The starting design is an antibody Fv modelled against an orphan protein from Shewanellaceae, possibly just one domain of it. Every structure and binding outcome here comes from computation, not experiment.

Target: MRLPFYAALITIAISLLAGNATAHQQKEAYTSIVFNQRSGMLEIQHRFYLHDAEHAAQRVIDKNADLIGDPVSREAFAYYAISTFSMQNKQQQPLTLSYVGTELQGKYLWVYQETPISVDMEGFYLKMTALQELWSEQTNHINVERNKRVTSVRLHITDAWQYIGVPKTSE

Starting design: VH: EVQLLESGGGLVQPGGSLRLSCAASGFPFYYLRLSWVRQAPGKGLEWVSAITLIRGKTYYADSVKGRFTISRDNSKNTLYLQMNSLRDEDTAVYYCAKPLGPFALGDDLDWGQGTLVTVSS VL: DIQMTQSPSSLSASVGDRVTITCQASQDISDGLNWYQQRPGKAPKLLIFEADQLLTGVPSRFSGSGSGTDFTFTISSLQPEDIATYYCQQDKGNGDTFGQGTKLEIK

This is the structural model for those sequences.
């Protein structure tokens, strides 16, 4: 069963609203990592601006990619996106992430992953490089949410693996 | 750790056949447009053929159309170029490539090191 | 196939010089033009895509411009490591045809 995650209101586009007439890309992506205690799953949601995603797909997958009209193109982009995202536990052991699917919503393309919650998830090492090989200005935002509390990091092309703490459960 | 490794080159007589292989690892192979590009000794680059999984299309340069066949085996993560009716002008180093992939930068290569095909009587 | 005409075929310049290479397409290719560098004995490397987009990790002395049929590649201040052959390539059509190449040498 694929239940849609609630899209958080995201204020990421502010810098692009102030852009000049030649700036047509947003150059930002948003990843939300949410503890779902009912399902026992850590839910991962990648949001891309559809224009940026289609532009990237035409460069790195196939120049004829069509994310709106072609489900095969969406799956190819999803595979690209999940290959650029990695998580490690605090001991730097890789987590196995399961692909769930994609969804078009307005001007966004969503890519979904999940992994089981384990008992000792105090923090993660994260790497999210999607689109950064094409555009050095690409900023990839990561939020980790547990119990209405959020920790955040911004990943730029110059960043490597970044540690992010999970909000504590005792409070 | 993207890798592209070409093999299957060698010496062959005019009119003969040869099959080139390109083994790929470290990237999602079967959703990508993949290409063969060749370079004759002392000459420039020449695009030869491309294949996409999206819509199952293959494309060929006019110089090889009807003689060469590009294909892939997704279970082996391998790209092929079947070359028939070979001619002297087909002598070249043959590269397999992700023609527009971002993995070409730094230590990761978008192109393999190539395999030499020599067509000579 | 879309033909790409590149000039000059060879070029000598001194370190610190501004170097310009041009490429002309046989038909309108919009911004579907890429620039490659091939050092002697090496496989080609992509420098610029979509006419003017510098690929990540490529030094800022490299640039590209143009649209339609006429395109320009520039090295703003030539360095010794820039000795190579440079190729334009179109990716608008079904094929991905290359220009003839420009061999760049240091005086």
């Amino acid at each position: 069963m694929r239940l849609p995650f609630y899209a958080a209101l995201i204020t990421i586009a502010i810098s692009l609203l102030a852009g000049n007439a030649t700036a047509h890309q947003q150059k930002e992506a948003y990843t939300s990592i949410v503890f779902n205690q009912r399902s026992g799953m850590l839910e991962i949601q990648h949001r891309f601006y559809l224009h940026d995603a289609e532009h990237a797909a035409q460069r790195v997958i196939d120049k004829n990619a069509d994310l709106i009209g072609d489900p095969v193109s969406r799956e190819a982009f999803a595979y690209y996106a999940i290959s650029t995202f990695s998580m490690q536990n605090k001991q730097q052991q890789p987590l196995t992430l399961s692909y769930v699917g994609t969804e078009l919503q307005g001007k966004y393309l969503w890519v979904y992953q999940e992994t089981p919650i384990s008992v000792d998830m105090e923090g993660f090492y994260l790497k999210m490089t999607a689109l950064q090989e094409l555009w050095s200005e690409q900023t990839n935002h990561i939020n980790v949410e547990r119990n209405k509390r959020v920790t955040s990091v911004r990943l730029h092309i110059t960043d490597a693996w970044q540690y992010i703490g999970v909000p504590k459960t005792s409070e | 750790e993207v890798q592209l490794l070409e093999s299957g080159g060698g010496l062959v007589q005019p009119g003969g056949s040869l099959r080139l292989s390109c083994a790929a690892s470290g990237f999602p192979f079967y959703y990508l447009r993949l290409s063969w590009v060749r370079q004759a000794p002392g000459k420039g680059l020449e695009w030869v053929s491309a294949i996409t999984l999206i819509r199952g299309k293959t494309y060929y340069a006019d110089s090889v159309k009807g003689r060469f066949t590009i294909s892939r085996d997704n279970s082996k993560n391998t790209l092929y170029l079947q070359m028939n009716s070979l001619r002297d002008e087909d002598t070249a180093v043959y590269y397999c490539a992700k023609p527009l992939g971002p993995f070409a930068l730094g230590d990761d290569l978008d192109w393999g090191q190539g395999t030499l095909v020599t067509v000579s009587s | 196939d879309i033909q790409m005409t590149q000039s000059p075929s060879s070029l000598s310049a001194s370190v610190g010089d501004r170097v310009t290479i041009t490429c002309q397409a046989s038909q309108d290719i919009s911004d579907g033009l890429n620039w490659y560098q091939q050092r002697p004995g090496k496989a080609p490397k992509l420098l610029i895509f979509e006419a003017d987009q510098l690929l990540t990790g490529v030094p800022s002395r490299f640039s590209g411009s143009g649209s339609g049929t006429d395109f320009t590649f520039t090295i703003s201040s030539l360095q010794p490591e820039d000795i190579a052959t440079y190729y334009c390539q179109q990716d608008k059509g079904n094929g991905d045809t290359f220009g003839q190449g420009t061999k760049l040498e240091i005086k």

Numbering runs sequentially along each chain. The Fv sits on a largely helical patch, with heavy-chain CDR-H1 against target I61, A76 and Y79, and heavy-chain P102 against target V60. The light chain supplies the salt bridges, from D91 to target R59 and from D96 to target K63.

## Design 1: heavy-chain 27

The predicted consequence of heavy-chain F27V is greatly weakened binding. F27 has no stable contact with the target, yet with valine the model cannot place the Fv reliably. Contacts don't explain this, though the ring may support CDR-H1 from within.

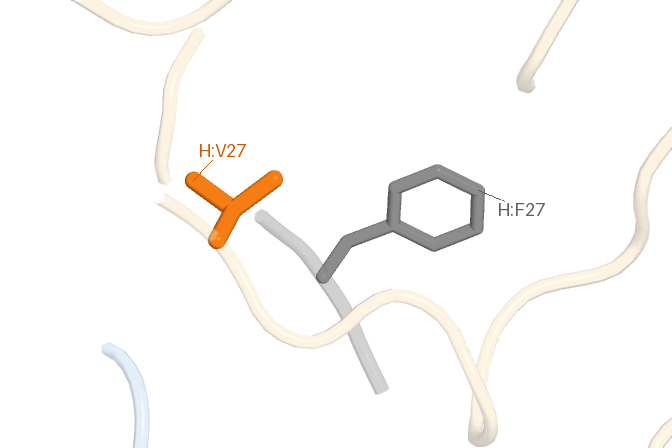
Heavy-chain F27V, with the old side chain gray and the new one orange; target residues, blue in these close-ups, are too distant to appear. Throughout, dashed lines are the polar contacts of just the one model drawn; a bond that most other predictions lack is treated as absent in the text.

## Design 2: heavy-chain 32, 100 and 102

Following heavy-chain L32Y, L100A and P102L, the complex shows severely impaired predicted binding. In the starting design, these positions respectively rest against target I61, graze target R59 and V60, and lean on target V60. The variant has no dependable binding mode, so the loss can't be traced to one swap.

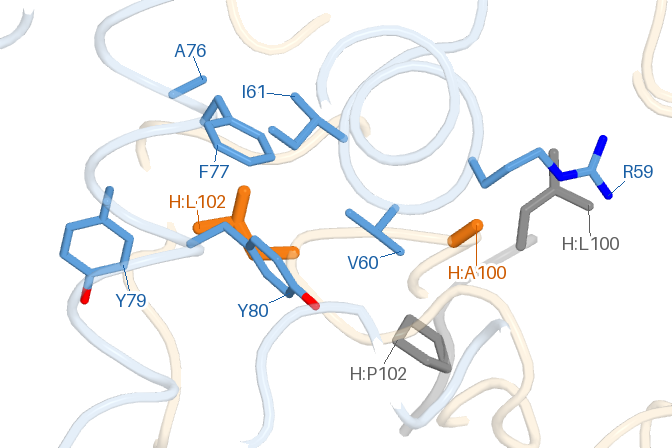
Heavy-chain P102L and L100A overlaid on the earlier pose, near target R59, V60, I61 and Y80.

## Design 3: CDR-H3 and CDR-L2

With heavy-chain L100S and F103M plus light-chain E50L, the Fv is predicted to bind much more loosely. Its placement becomes uncertain. The heavy-chain residues only brush the target, but light-chain E50 hydrogen-bonds to target H55 and lies against R59. Leucine loses that polar pairing, a plausible but unisolated cause.

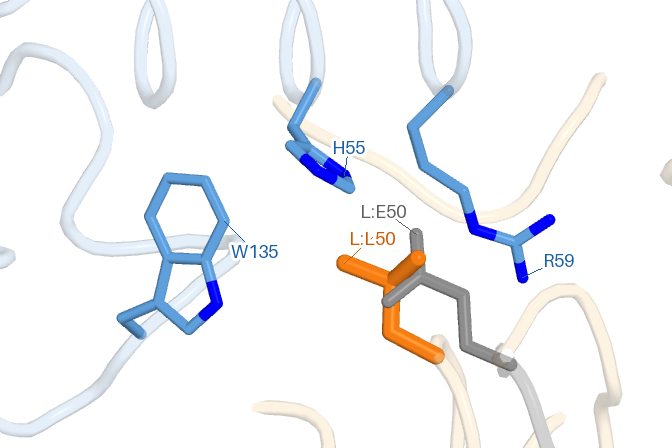
Light-chain E50L with target H55, R59 and W135.

## Design 4: heavy-chain 52, 53 and 102

The predicted consequence of heavy-chain T52S, L53V and P102L is greatly strengthened binding. S52 hydrogen-bonds to target D62, which threonine merely rested against. L102 reaches target Y80, a good partner for a greasy side chain, while V53 has no stable contact. Heavy-chain Y31, I54 and R55 also pick up target V72, A65 and N64, respectively.

P102L was in design 2 as well, so its company seems to matter. All three swaps carry forward as the best design so far.

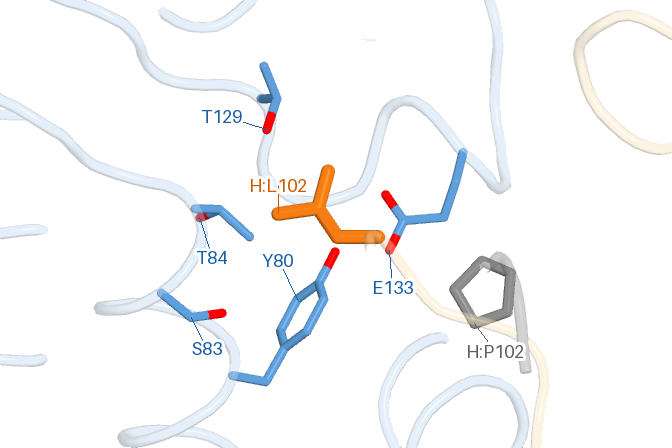
Heavy-chain P102L near target Y80, S83 and E133, with the old binder overlaid on the new pose.

## Design 5: heavy-chain 54 and 99, light-chain 96

Following heavy-chain I54M and P99I with light-chain D96W, predicted binding is badly impaired. No trustworthy pose emerges. Each swap disturbs a working contact: heavy-chain I54 with target D62, N64 and A65, heavy-chain P99 with target V60 and I61, and light-chain D96 with target K63. Tryptophan cannot make that last salt bridge, which may contribute.

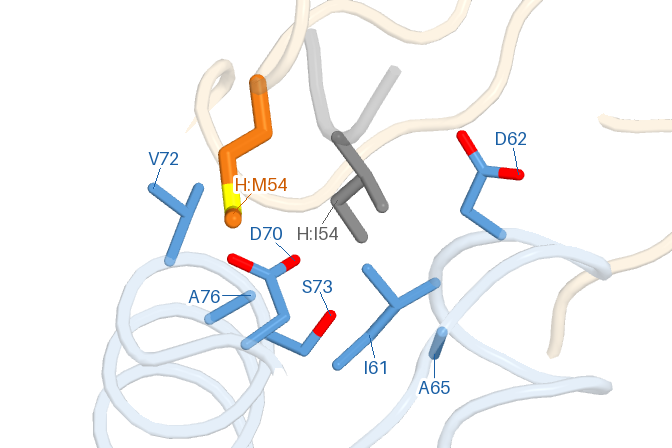
Heavy-chain I54M overlaid on the earlier pose, near target I61, D62, A65 and A76.

## Design 6: light-chain 95

With light-chain G95N, the Fv is predicted to bind more tightly than the best design so far. Glycine and asparagine both just skim target K63, so contacts offer no explanation. The swap is kept.

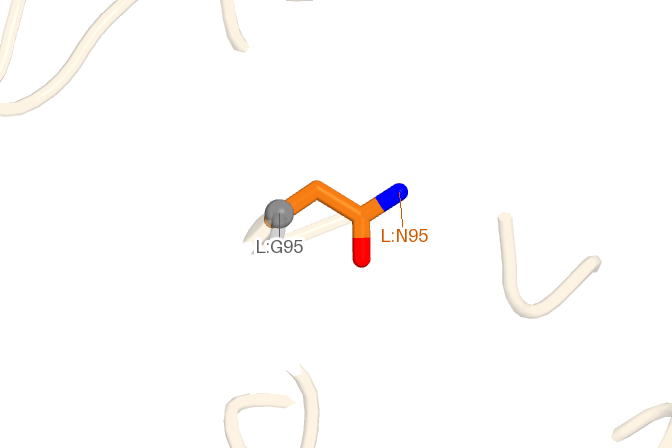
Light-chain G95N, with no target residue near enough to draw.

## Design 7: heavy-chain 52, 100 and 102

The predicted consequence of heavy-chain S52N, L100I and L102P is much weaker binding. N52 still hydrogen-bonds to target D62, and I100 keeps target L134 but loses R59. Proline gives up the leucine's contacts with target V60 and Y80 and only grazes E133. Heavy-chain L32 also leaves target I61. Thinner hydrophobic contact is a likely reason, though the swaps aren't separated.

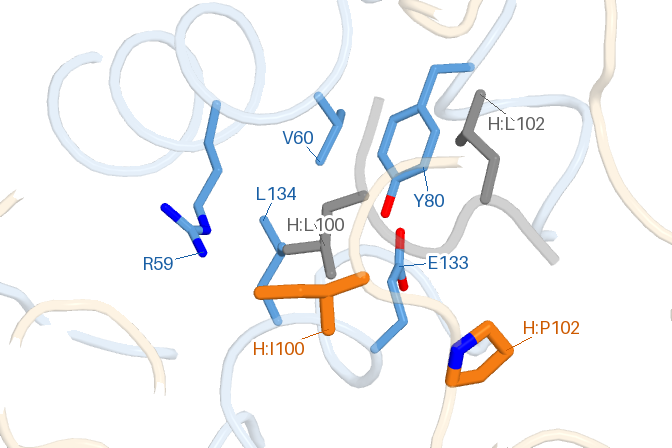
Heavy-chain L100I and L102P with target R59, V60, Y80, E133 and L134.

## Design 8: heavy-chain 29 and 101, light-chain 55

Following heavy-chain F29L and G101S with light-chain L55H, the complex shows sharply impaired predicted binding. All three positions are marginal: heavy-chain 29 loses a faint contact with target Y79, light-chain 55 loses one with target E133, and heavy-chain 101 still brushes E133. Heavy-chain P28, Y30 and L32 lose contacts too, despite gains at F27 and V53, suggesting that CDR-H1 has been unsettled.

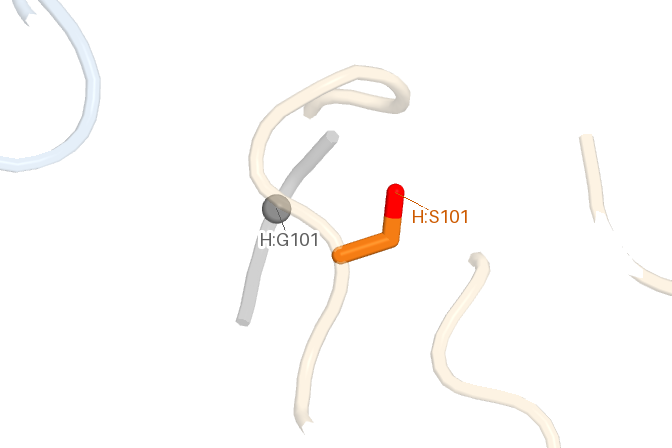
Heavy-chain G101S, with no target residue close enough to show.

## Design 9: heavy-chain 32

With heavy-chain L32Y alone, the Fv is expected to bind more loosely. Locally the tyrosine looks attractive, trading target I61 for V60 and Y80 and hydrogen-bonding to E133. But heavy-chain Y30 loses target Y79, and heavy-chain Y31 moves off target E75 and A76 toward Y80 and S83. The new ring may be displacing its bulky neighbours.

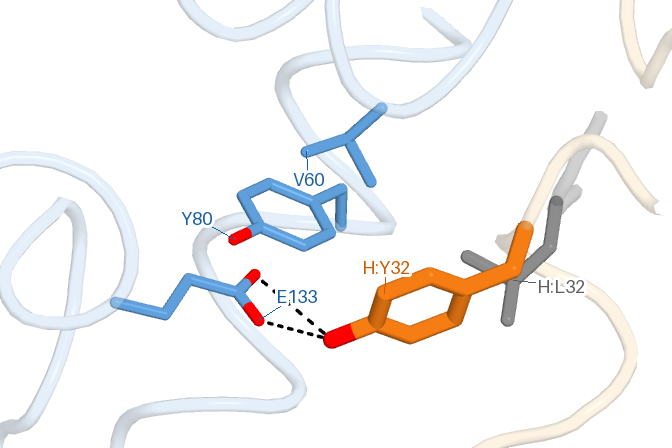
Heavy-chain L32Y with target V60, Y80 and E133, the old binder overlaid on the new pose.

## Design 10: heavy-chain 31, light-chain 34 and 54

The predicted consequence of heavy-chain Y31K with light-chain N34L and L54N is greatly weakened binding. The Fv finds no reliable placement. Heavy-chain Y31 lies along target V72, E75, A76 and Y79, a mostly nonpolar surface that may suit lysine poorly. The light-chain positions have little or no target contact, but could matter structurally.

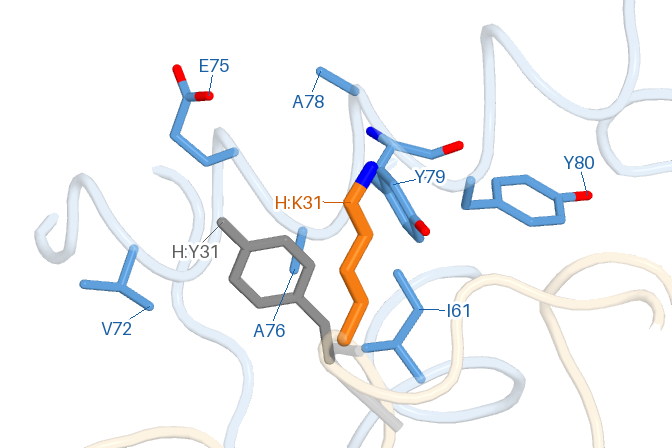
Heavy-chain Y31K overlaid on the earlier pose, near target V72, E75, A76 and Y79.

## Design 11: heavy-chain 31, 32 and 100

Following heavy-chain Y31T, L32Y and L100A, the complex shows improved predicted binding. The pose shifts. T31 sits against target Y79 and Y80, and Y32 again meets target V60 and Y80 and hydrogen-bonds to E133. A100 replaces leucine's contacts with target R59 and L134 with a backbone hydrogen bond to R59. Heavy-chain R33 moves its backbone pairing from target I61 to V60.

Since L32Y alone fares worse, the smaller neighbours probably make room for it. Design 2 had L32Y and L100A but kept Y31, which points to T31, although its background also differs elsewhere. This becomes the best design so far.

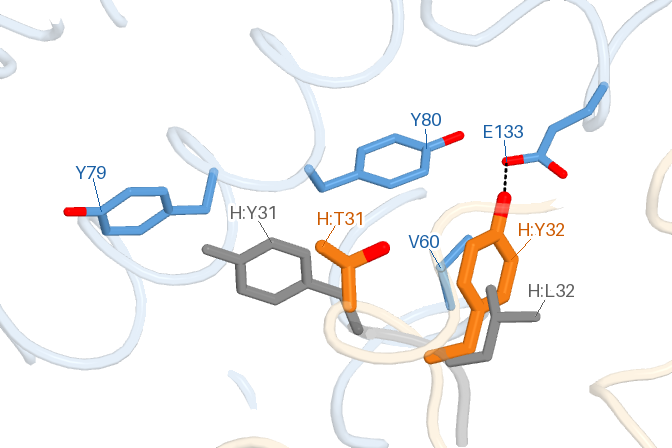
Heavy-chain Y31T and L32Y with target V60, Y79, Y80 and E133, the old binder overlaid on the new pose.

## Design 12: light-chain 93

With light-chain G93S, the Fv is predicted to bind more loosely. The backbone hydrogen bond to target K63 survives, but light-chain N94 trades its hydrogen bond to target N64 for contact with K63, and heavy-chain R33 loses K63. Glycine may permit a loop shape that serine strains.

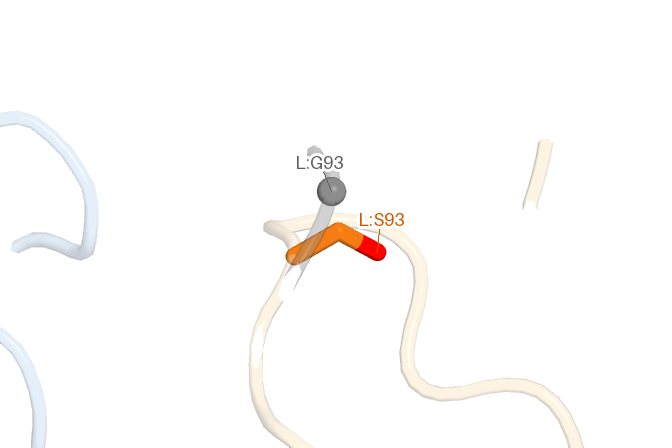
Light-chain G93S, with no target residue in drawing range.

## Design 13: heavy-chain 30, 32 and 105

The predicted consequence of heavy-chain Y30H, Y32S and L105P is much weaker binding. Serine only grazes target V60, abandoning the tyrosine's contacts with Y80 and E133. P105 loses target I157, and H30 loses faint contacts with target Y79 and S83. A new hydrogen bond from light-chain E50 to target W135 apparently can't offset the lost hydrophobic contact.

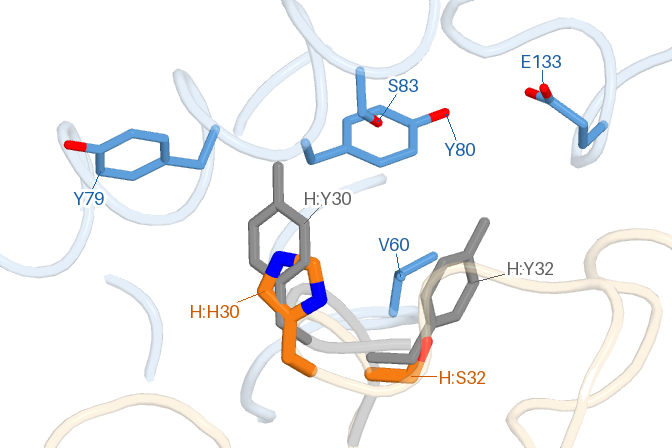
Heavy-chain Y32S and Y30H with target V60, Y79, Y80, S83 and E133.

## Design 14: heavy-chain 31 and 32, light-chain 91

Following heavy-chain T31Y and Y32R with light-chain D91R, predicted binding is severely impaired. The model settles on no convincing pose. The heavy-chain swaps restore bulk beside target Y79 and Y80 and put a charge by V60. Light-chain D91, whose contact is a backbone hydrogen bond to target K63, turns positive near that lysine. Any of these could hurt.

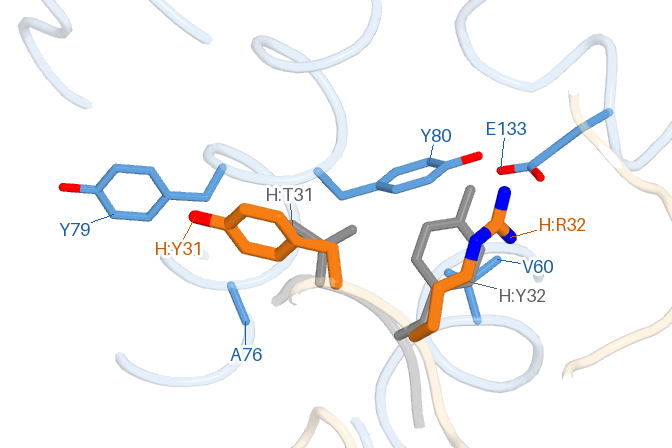
Heavy-chain T31Y and Y32R overlaid on the earlier pose, near target V60, Y79, Y80 and E133.

## Design 15: heavy-chain 52, 54 and 100

With heavy-chain S52H, I54K and A100Q, the Fv is expected to bind far more loosely. Again its placement is uncertain. S52 and A100 are small residues hydrogen-bonded to target D62 and R59, while I54 nestles among target I61, D62, A65, S73 and A76. Added bulk or a buried charge could be responsible.

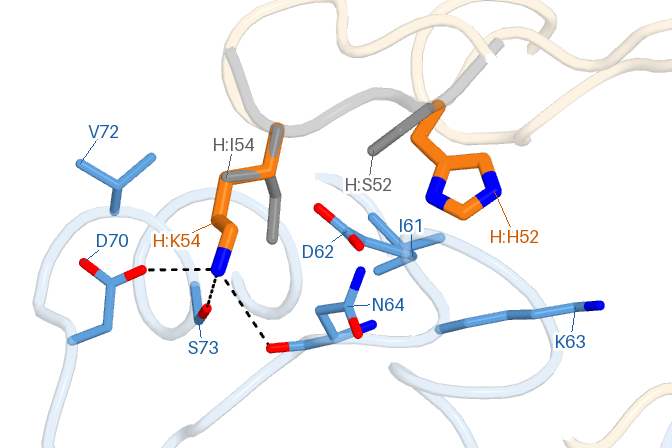
Heavy-chain I54K and S52H with target I61, D62, K63, D70 and S73.

## What the target wants

The best overall is design 11, with a confidently modelled interface and far better predicted binding than the start. It carries heavy-chain Y31T, L32Y, T52S, L53V, L100A and P102L, plus light-chain G95N.

Final design: VH: EVQLLESGGGLVQPGGSLRLSCAASGFPFYTYRLSWVRQAPGKGLEWVSAISVIRGKTYYADSVKGRFTISRDNSKNTLYLQMNSLRDEDTAVYYCAKPAGLFALGDDLDWGQGTLVTVSS VL: DIQMTQSPSSLSASVGDRVTITCQASQDISDGLNWYQQRPGKAPKLLIFEADQLLTGVPSRFSGSGSGTDFTFTISSLQPEDIATYYCQQDKGNNDTFGQGTKLEIK

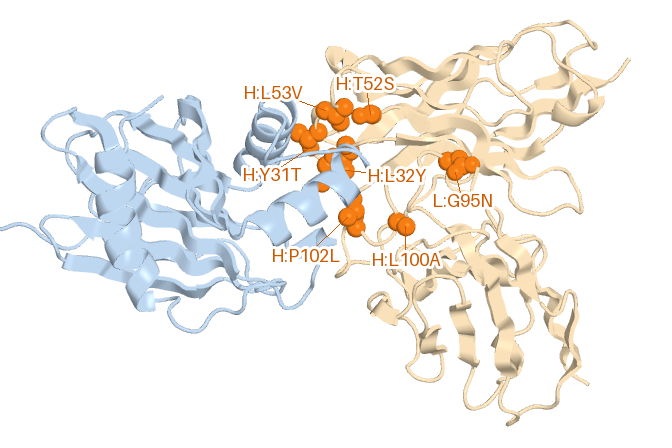
The final complex, target pale blue and binder pale orange, with side chains that differ from the start as orange spheres.

The predictions favor hydrophobic cover for target V60, I61, Y80 and L134, supplied by heavy-chain Y32, I54 and L102. Tyrosine at 32 also reaches target E133, but is favored only alongside the smaller T31 and A100.

Around that patch, the modelled interface relies on matched polar partners. Heavy-chain S52 hydrogen-bonds to target D62, heavy-chain R55 pairs with target D70, and the acidic light-chain E50 and D96 meet target R59 and K63. Heavy-chain R33 and V53 pair backbone to backbone with target V60 and I61.

Single swaps favor keeping heavy-chain F27 and light-chain G93, and using asparagine at light-chain 95, though none works through an obvious side-chain contact. More tentatively, since the evidence comes from combined swaps, the predictions disfavor removing the light-chain acids, putting positive charge at heavy-chain 31, 32 or 54, and crowding heavy-chain 52 or 100.